# Reading an Antibody Interface on Peroxynitrite Isomerase, Swap by Swap

The target is peroxynitrite isomerase.

Target sequence: MVFHIDADMSPRLAPLAWMLGRWEGAGVVGYPDRESGHFGQELIATHDGREFITWTSRTWMLDEDGRPGEPYAVESGFWRPEGEDGEFVLLLAHPTGYVEQYFGARHPERPSIEMATDGILRTAGAEEYTAAKRLYGLVDGDLMWVMDMAYKGHPMTSHMSAQLKRVEG

Starting antibody, heavy (H:) and light (L:) variable domains, each numbered sequentially: VH: DVQLKQSGSSLVQPSQSLSVTCTVSGFYLDFFNIHWVRQSPGKGLEWLGVILHNGNPEYNAAFISRLSITKDNSKSQVFFKMNSLQARDTAIYYCARGFFLMNPEYSLDYWGQGTSVTVSS VL: DIQVTQTPSSLSASLGGKVTITCKTSQDIKKSLAWYQHKPGKGPRLLIHYSKILAPGIPSRFSGSGSGRDYSFSISNLEPEDIATYYCLQYRKLYTFGGGTKLEIK

This is the structural model for those sequences.
């Protein structure tokens, strides 16, 4: 399961080195025709020395006191260098019946990357989901991200955002 | 350090337009929303609108017909324009930072210094 | 549209004392309420958000509570620097400030 943990990072991952680690924090979720909420998130980005980042994210809804409630979204996948330096593909799978491919490039002057879907596959019972955009960045030492999506017939519309702090271990 | 620095005119003739530029530093407009709020004499604070991280504005219904908020992420600037000013629009106008959806920890956490606007008759 | 009713509109209190300000909303805002201090010549200062969470650097003599449609804010051990106008802000659906409370210390 775990590869060589002490392996040096591949130079091909350098443009996203700031993303590596274990991150915990909270965010907000909303979308047209459904109630907004707050969620907690654990996000883990690791490498084993090869030319990809392993990515896992788990979220859960928060109650009014900020304590963990029901499980919410889960996603898992890989970031891989593709094309010129700083260009990446993100491959994601979701238990809700979607597989996504994103394409994007690291910002030339700051630790951030904007990703847009290049393709989405869905299982037969899944709702229409045609596009998404994600922005990830390091802001004052915190990993921040925002996501817009075109889902259930709506145009590209704000969906989620979060602020995560690096966790030791 | 997070800063919001405001510019713009301070004396406006009736029926003219107000333009205020909010220049930000220490954060990126791609991740945050910028709100506009005014404080009028005797009436207190009033929310006017917001430009979202993705560039879409949302306005207080009372102002929607004469308010335009836009931005340029590459210049770290947000542009506020309000048309057809009247004496009741005399106020101090502020820009303020917010998260694109409600952050459970913060709401409108950093504010500009304010732009005092007088509409003389 | 969420209406916010803040009371009282003004207060006068003694140094070292305690004051309480309330905000009522026209619908349940699920604790999405913040409190601000506003002094002339300065921008508003966030004191409390999410009904009761103190902003960074805010002393514990400021406190907030409430849920649903009923919220309150208190300042204990009043100091001269607390002379200001105080506002609540609901941020559940768009943004609505309360009418404000002008605090004077005599």
């Amino acid at each position: 399961m775990v590869f060589h943990i002490d392996a040096d990072m591949s130079p091909r991952l350098a443009p996203l080195a700031w993303m590596l680690g274990r991150w915990e924090g909270a965010g907000v979720v909303g979308y047209p025709d459904r109630e907004s909420g707050h969620f907690g998130q654990e996000l883990i980005a690791t490498h084993d020395g090869r030319e990809f980042i392993t990515w896992t994210s788990r979220t859960w809804m928060l109650d009014e006191d900020g304590r963990p409630g029901e499980p919410y979204a889960v996603e898992s996948g890989f970031w891989r260098p593709e094309g010129e330096d700083g260009e990446f593909v993100l491959l994601l799978a979701h238990p809700t019946g979607y597989v996504e491919q994103y394409f994007g490039a690291r910002h030339p002057e700051r630790p951030s990357i904007e990703m847009a879907t290049d393709g989405i596959l869905r299982t037969a019972g899944a709702e229409e989901y045609t596009a998404a955009k994600r922005l990830y960045g390091l802001v004052d030492g915190d990993l921040m991200w925002v996501m817009d999506m075109a889902y259930k017939g709506h145009p590209m519309t704000s969906h989620m955002s979060a602020q995560l702090k690096r966790v030791e271990g | 350090d997070v800063q919001l620095k405001q510019s713009g005119s301070s004396l406006v003739q009736p029926s003219q337009s107000l333009s205020v530029t909010c220049t930000v530093s220490g954060f990126y407009l791609d991740f945050f929303n910028i709100h506009w709020v005014r404080q009028s004499p005797g009436k207190g604070l009033e929310w006017l609108g917001v430009i979202l991280h993705n560039g879409n504005p949302e306005y207080n219904a009372a102002f929607i017909s004469r308010l335009s908020i836009t931005k340029d992420n590459s210049k770290s600037q947000v542009f506020f324009k309000m048309n057809s000013l009247q004496a009741r629009d005399t106020a101090i106008y502020y820009c303020a930072r917010g998260f694109f959806l409600m952050n459970p920890e913060y709401s409108l956490d950093y504010w500009g210094q304010g732009t005092s606007v007088t509409v003389s008759s | 549209d969420i209406q916010v009713t803040q009371t009282p509109s003004s207060l006068s209190a003694s140094l070292g004392g305690k004051v309480t300000i309330t905000c009522k909303t026209s619908q349940d805002i699920k604790k999405s309420l913040a409190w601000y201090q506003h002094k002339p010549g300065k921008g508003p200062r966030l004191l409390i958000h999410y009904s009761k969470i103190l902003a960074p650097g805010i002393p514990s003599r400021f406190s907030g509570s409430g849920s649903g449609r009923d919220y309150s804010f208190s300042i204990s051990n009043l100091e001269p620097e607390d002379i200001a106008t105080y506002y609540c802000l609901q941020y559940r659906k768009l943004y609505t400030f309360g009418g404000g409370t002008k605090l004077e210390i005599k």

Every structure and every outcome described here was computed, not measured in a laboratory.

## Trial 1: H:N54A/H:L101I

The first trial made two swaps in the heavy chain. H:N54, in CDR-H2, hydrogen-bonded to the target's D148 and S158. H:L101, in CDR-H3, made only slight contact with the target's V28. Alanine replaced the first and isoleucine the second.

The pair is predicted to be strongly deleterious, so the template stayed as it was. The model gave no reliable placement for the variant, so its new contacts can't be read. Alanine has no polar group to replace asparagine's hydrogen bonds, which may be part of the reason. Leucine to isoleucine is a much milder change, but the two swaps were not tested apart.

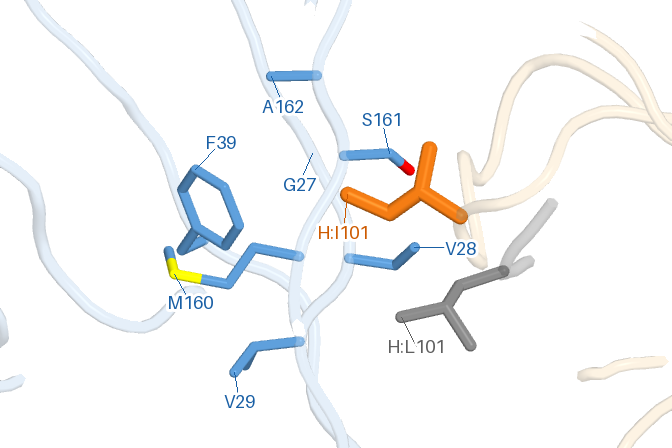
H:L101I, with the variant laid onto the earlier design's pose, near target residues V28, M160 and S161 (old side chain gray, new one orange, target blue). Only one of the repeated predictions is pictured each time, with dashes for its possible hydrogen bonds; only those that persist from model to model count as bonds in the text.

## Trial 2: H:F31L/L:R92L

H:F31, in CDR-H1, lay against a broad patch of the target: L135, Y136, G137, V139 and M144. L:R92, in CDR-L3, formed a salt bridge with the target's E35. Both became leucine.

This double swap is expected to be a far weaker binder, and the template was kept. Again the variant had no trustworthy pose. Leucine is greasy but smaller than phenylalanine and not aromatic, and it has no charge to offer E35. Either loss could matter, and this trial cannot say which one did.

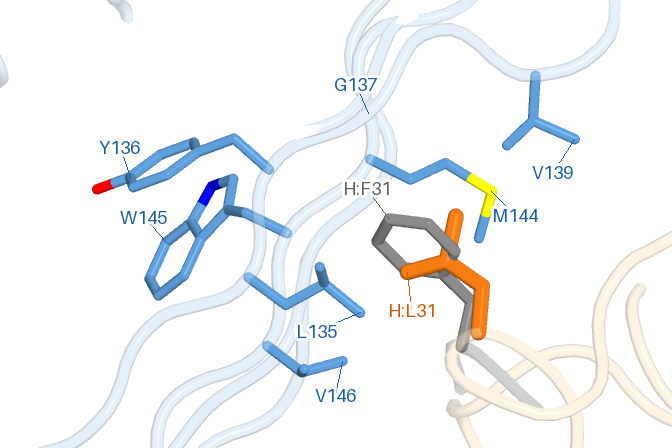
H:F31L, with the variant laid onto the earlier design's pose, beside target residues L135, Y136, G137, V139 and M144.

## Trial 3: H:N33A/H:L101P

H:N33 sits in CDR-H1 and had no lasting contact with the target. H:L101, in CDR-H3, still only grazed V28. The swaps put alanine at 33 and proline at 101.

Together they are predicted to improve binding, and both were carried into the template. The contacts do not explain why. Neither new residue held a steady contact of its own, and the neighboring H:F100 lost its packing against the target's M160. The gain belongs to the pair, with no way to divide it.

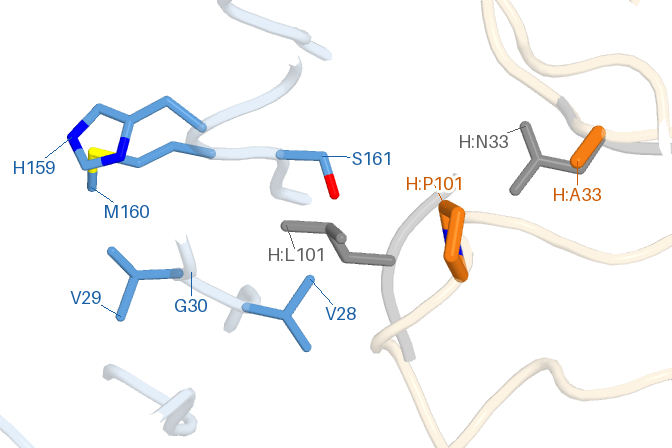
H:N33A and H:L101P, with target residues V28, V29, G30, H159, M160 and S161.

## Trial 4: H:F31H/H:F100L

Two aromatic residues changed here. H:F31 still covered L135, Y136, G137, V139 and M144, while H:F100, in CDR-H3, packed against the target's V28, S158 and S161. Histidine went in at 31 and leucine at 100.

The model expects a much weaker binder, so the template did not change. H:H31 kept only L135 and M144 of its five neighbors, and H:L100 kept only V28. Histidine is more polar than phenylalanine, and so probably a poorer match for this largely greasy patch. The share owed to H:F100L is unknown.

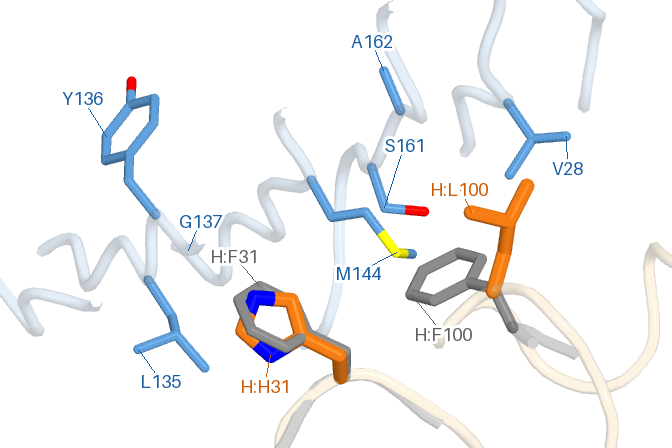
H:F31H and H:F100L, with target residues V28, L135, Y136, G137, M144, S161 and A162.

## Trial 5: L:Y50K

This single swap was in CDR-L2. L:Y50 packed against two target residues, H38 on a strand and E64 in a loop. Lysine took its place.

Predicted binding was about the same, and the template stayed put. L:K50 made only light contact with H38 and none of note with E64. The tyrosine's packing therefore seems to have contributed little that the design could not do without.

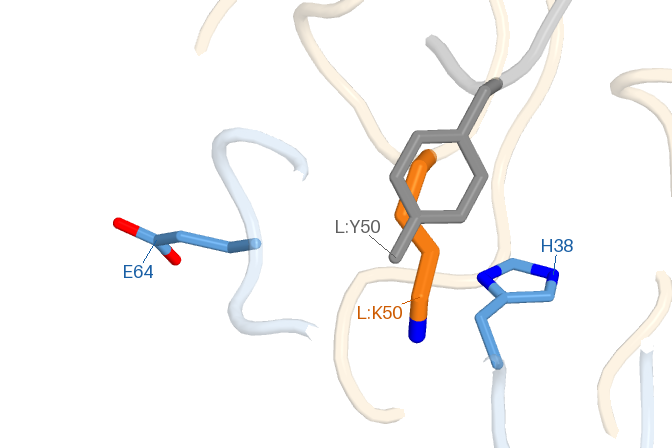
L:Y50K, with target residues H38 and E64.

## Trial 6: H:Y106L/L:Y50H

H:Y106, near the end of CDR-H3, hydrogen-bonded to the target's Q163. L:Y50 again packed on H38 and E64. The swaps were leucine at H:106 and histidine at L:50.

The pair is predicted to be neutral, and the template was retained. H:L106 had no steady target contact, as expected of a side chain that cannot hydrogen-bond, while L:H50 still packed against E64. The bond to Q163 looks dispensable, unless the histidine quietly made up for its loss.

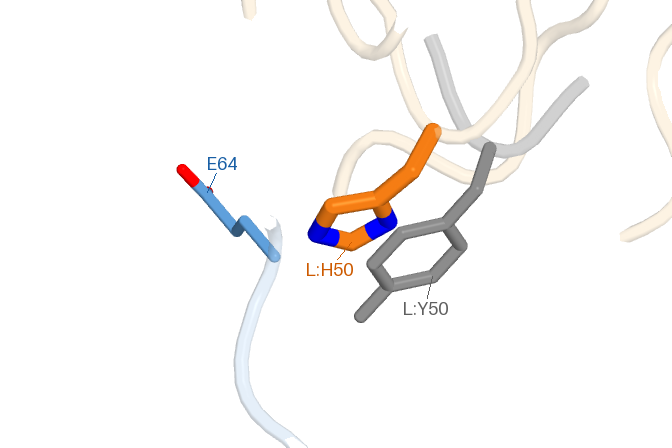
L:Y50H, with the old binder laid onto the new pose, beside target residue E64.

## Trial 7: H:M102S/H:Y106D

Both swaps were in CDR-H3. H:M102 packed on the target's G30 and S36, and H:Y106 had its hydrogen bond to Q163. Serine replaced the methionine and aspartate the tyrosine.

The result is expected to be a stronger binder, and both swaps joined the template. H:S102 sat lightly against V146, S158 and S161, and H:D106 touched nothing steadily. Nearby, H:F100 gained packing on H38 and H:P101 on M144. A small polar side chain may suit the two target serines better than methionine did, though the effects of the two swaps cannot be separated.

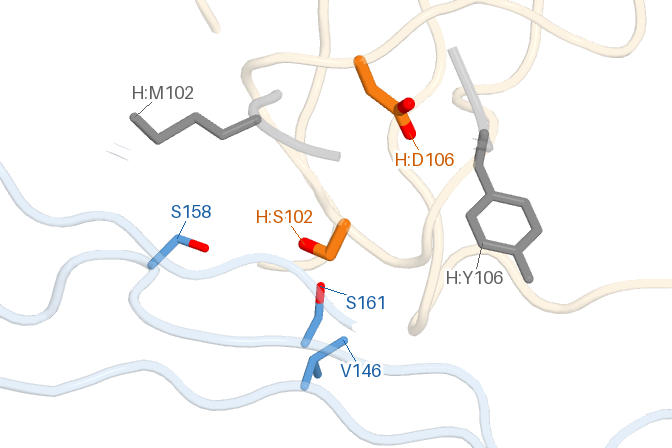
H:M102S and H:Y106D, with the old binder laid onto the new pose, near target residues V146, S158 and S161.

## Trial 8: H:D30A/H:F31Y

These neighbors sit in CDR-H1. H:D30 formed a salt bridge with the target's R110 and packed on L135. H:F31 covered its usual patch of L135, Y136, G137, V139 and M144. Alanine and tyrosine replaced them.

Binding is predicted to be badly impaired, and the template held. The antibody shifted on the target. H:A30 only brushed L135 and V146, while H:Y31 kept most of the patch, lost M144 and hydrogen-bonded to the backbone of G137. Since the tyrosine kept so much contact, the lost charge pairing with R110 is a plausible culprit, but the trial does not isolate it.

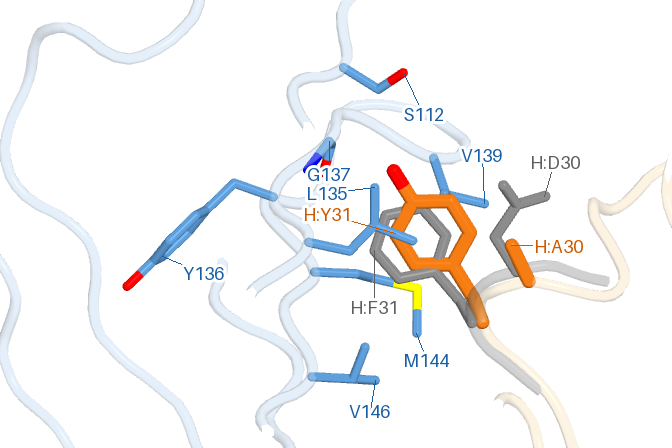
H:D30A and H:F31Y, with target residues S112, L135, Y136, G137, V139, M144 and V146.

## Trial 9: H:E105R

H:E105, in CDR-H3, hydrogen-bonded to S36, a loop residue of the target. Arginine replaced it, reversing the charge.

The variant is expected to be a weaker binder, so the template was unchanged. H:R105 found no steady partner. Elsewhere, H:N54 lost packing on D148 and H:P101 lost M144, while L:K31 gained a salt bridge with E64. That new charge pair evidently did not make up for the rest, and the lost bond to S36 is one likely reason.

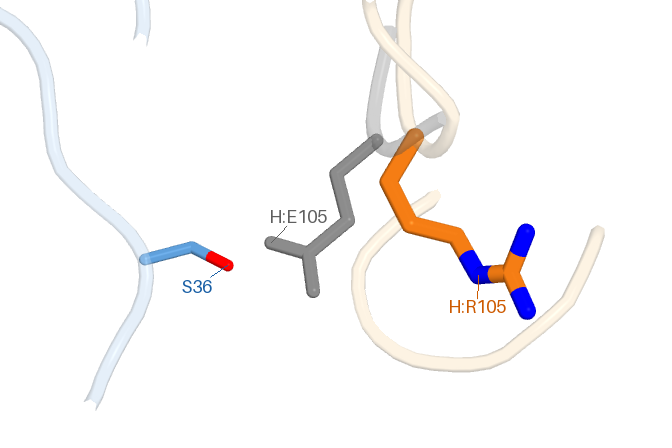
H:E105R, with target residue S36.

## Trial 10: H:F32W

H:F32, in CDR-H1, packed on the target's M144. The swap to tryptophan kept the position aromatic but made it larger.

It is predicted to be deleterious, and the template remained. H:W32 still packed on M144, and L:K31 again gained a salt bridge with E64, so the listed contacts do not account for the drop. The extra bulk may fit less comfortably.

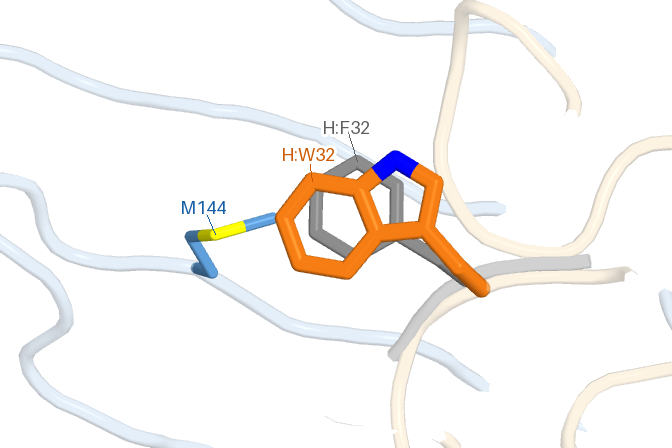
H:F32W, with target residue M144.

## Trial 11: L:Y95A

L:Y95 is in CDR-L3 and had no steady contact with the target. Alanine removed most of its side chain.

This swap is predicted to be beneficial, and it entered the template. L:A95 had no target contact either. H:F100 gained packing on G27, but H:P101 lost M144 and L:K52 lost a salt bridge with D65. The contacts leave the gain unexplained; any benefit would have to be indirect.

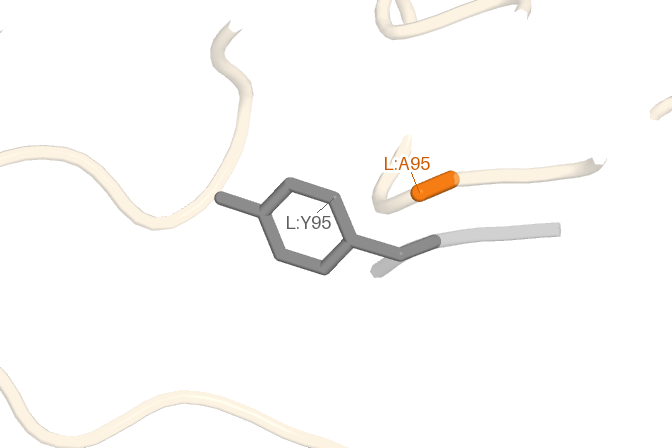
L:Y95A, where no target residue is close enough to be drawn.

## Trial 12: H:L52K/H:S102R

H:L52, in CDR-H2, made slight contact with the target's S158. H:S102, the CDR-H3 serine, by now hydrogen-bonded to S161, reaching both its side chain and its backbone. Lysine and arginine went in.

The double swap is expected to bind far more weakly, and the template was kept. No dependable pose emerged, so the new contacts are unknown. Two long, positively charged side chains replaced a greasy one and a small one, which is probably hard to accommodate here. Which did more harm is unresolved.

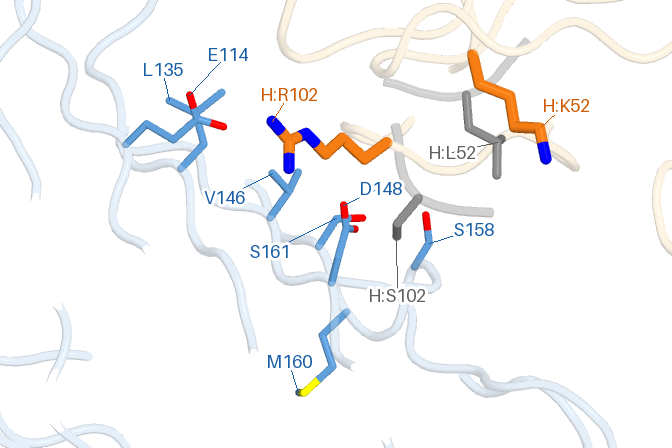
H:L52K and H:S102R, with target residues E114, L135, V146, D148, S158, M160 and S161.

## Trial 13: L:K30N

L:K30, in CDR-L1, only grazed the target's E64. Asparagine, shorter and uncharged, replaced it.

For such a light contact the predicted loss was large, and the template stood. L:N30 lay lightly against E35 and S36 instead. L:Y50 lost a hydrogen bond to H38, though L:D28 no longer sat close to the like-charged E64. Lysine's positive charge probably helps beside the target's acidic loops, even without a firm contact.

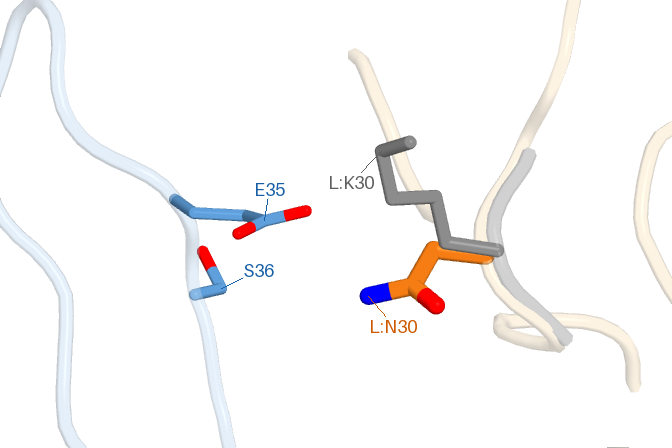
L:K30N, with the old binder laid onto the new pose, near target residues E35 and S36.

## Trial 14: H:P101R/L:K30S

H:P101, in CDR-H3, packed on the target's V146 and S161, and L:K30 again just reached E64. Arginine replaced the proline and serine the lysine.

Predicted binding fell sharply, leaving the template in place. Neither new side chain held a steady contact. H:F100 lost G27 and L:Y50 its hydrogen bond to H38, while L:K52 regained its salt bridge with D65. Losing the positive charge at L:30 fits the pattern of L:K30N, but the arginine may have done damage too.

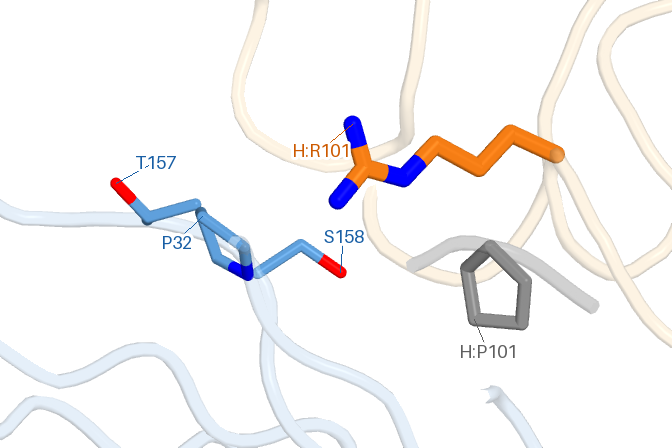
H:P101R, with the old binder laid onto the new pose, near target residues P32, T157 and S158.

## Trial 15: H:F100S

H:F100, in CDR-H3, packed on the target's G27, V28 and H38. Serine, small and polar, replaced it.

The swap is predicted to be neutral, so the template was not replaced. H:S100 hydrogen-bonded to S161. H:F31 gained packing on S112 and H:F32 on V139, while L:Y50 lost its packing on H38. The new polar contact and the added packing may have offset the lost aromatic surface.

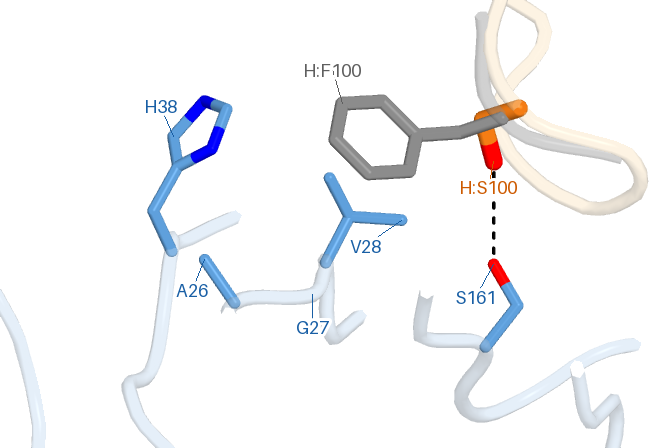
H:F100S, with target residues A26, G27, V28, H38 and S161.

## The final design

The best design overall is the template as it stood after L:Y95A. It carries H:N33A, H:L101P, H:M102S, H:Y106D and L:Y95A, and is predicted to be a far stronger binder than the starting antibody.

Final antibody, heavy and light variable domains: VH: DVQLKQSGSSLVQPSQSLSVTCTVSGFYLDFFAIHWVRQSPGKGLEWLGVILHNGNPEYNAAFISRLSITKDNSKSQVFFKMNSLQARDTAIYYCARGFFPSNPEDSLDYWGQGTSVTVSS VL: DIQVTQTPSSLSASLGGKVTITCKTSQDIKKSLAWYQHKPGKGPRLLIHYSKILAPGIPSRFSGSGSGRDYSFSISNLEPEDIATYYCLQYRKLATFGGGTKLEIK

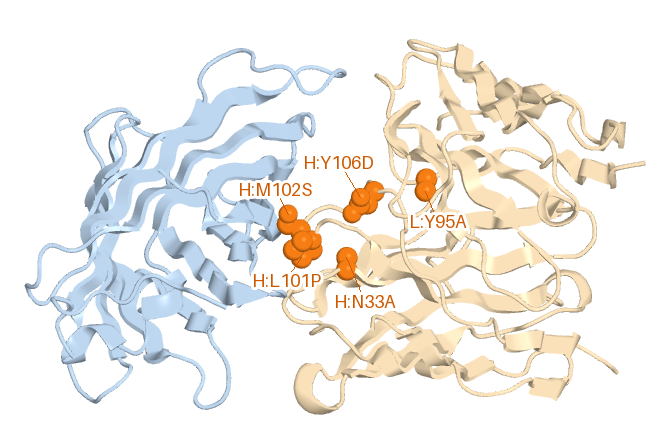
The whole final complex, target pale blue and antibody pale orange, with the side chains that differ from the start shown as orange spheres.

## What this target wants from a binder

The predictions favor a heavy chain that puts aromatic residues on the greasy patch around L135, V139 and M144. H:F31 is at its center. Leucine, histidine and tyrosine there all came with large predicted losses, though always alongside a second swap, so phenylalanine is the cautious choice rather than a proven need. At H:F32 the evidence is cleaner: tryptophan alone was predicted to be worse, so a larger aromatic is best avoided.

Around that patch, polar and charged partners appear to matter. An acid at H:30 can pair with R110, and asparagine at H:54 can hydrogen-bond to D148. Replacing either with alanine went with a large predicted loss, again in company. H:E105 should not become arginine, a swap that was harmful on its own.

In CDR-H3, a small polar residue at H:102 suits the surface near S161, and the predictions speak against pairing arginine there with lysine at H:52. Proline at H:101 came in with a favorable pair, and arginine at that position with an unfavorable one. H:100 is more forgiving, since serine did about as well as phenylalanine.

The light chain faces the acidic residues E35, E64 and D65, so positive charge is the natural match. Keep lysine at L:30, where asparagine alone was costly. L:R92 pairs with E35, and its loss was seen only together with that of H:F31. L:50 is tolerant: lysine was neutral alone, and histidine was neutral beside H:Y106L.

Finally, residues that touch nothing still deserve testing. Trimming L:Y95 to alanine was predicted to help with no direct contact before or after, a reminder that a contact list does not capture everything the model responds to.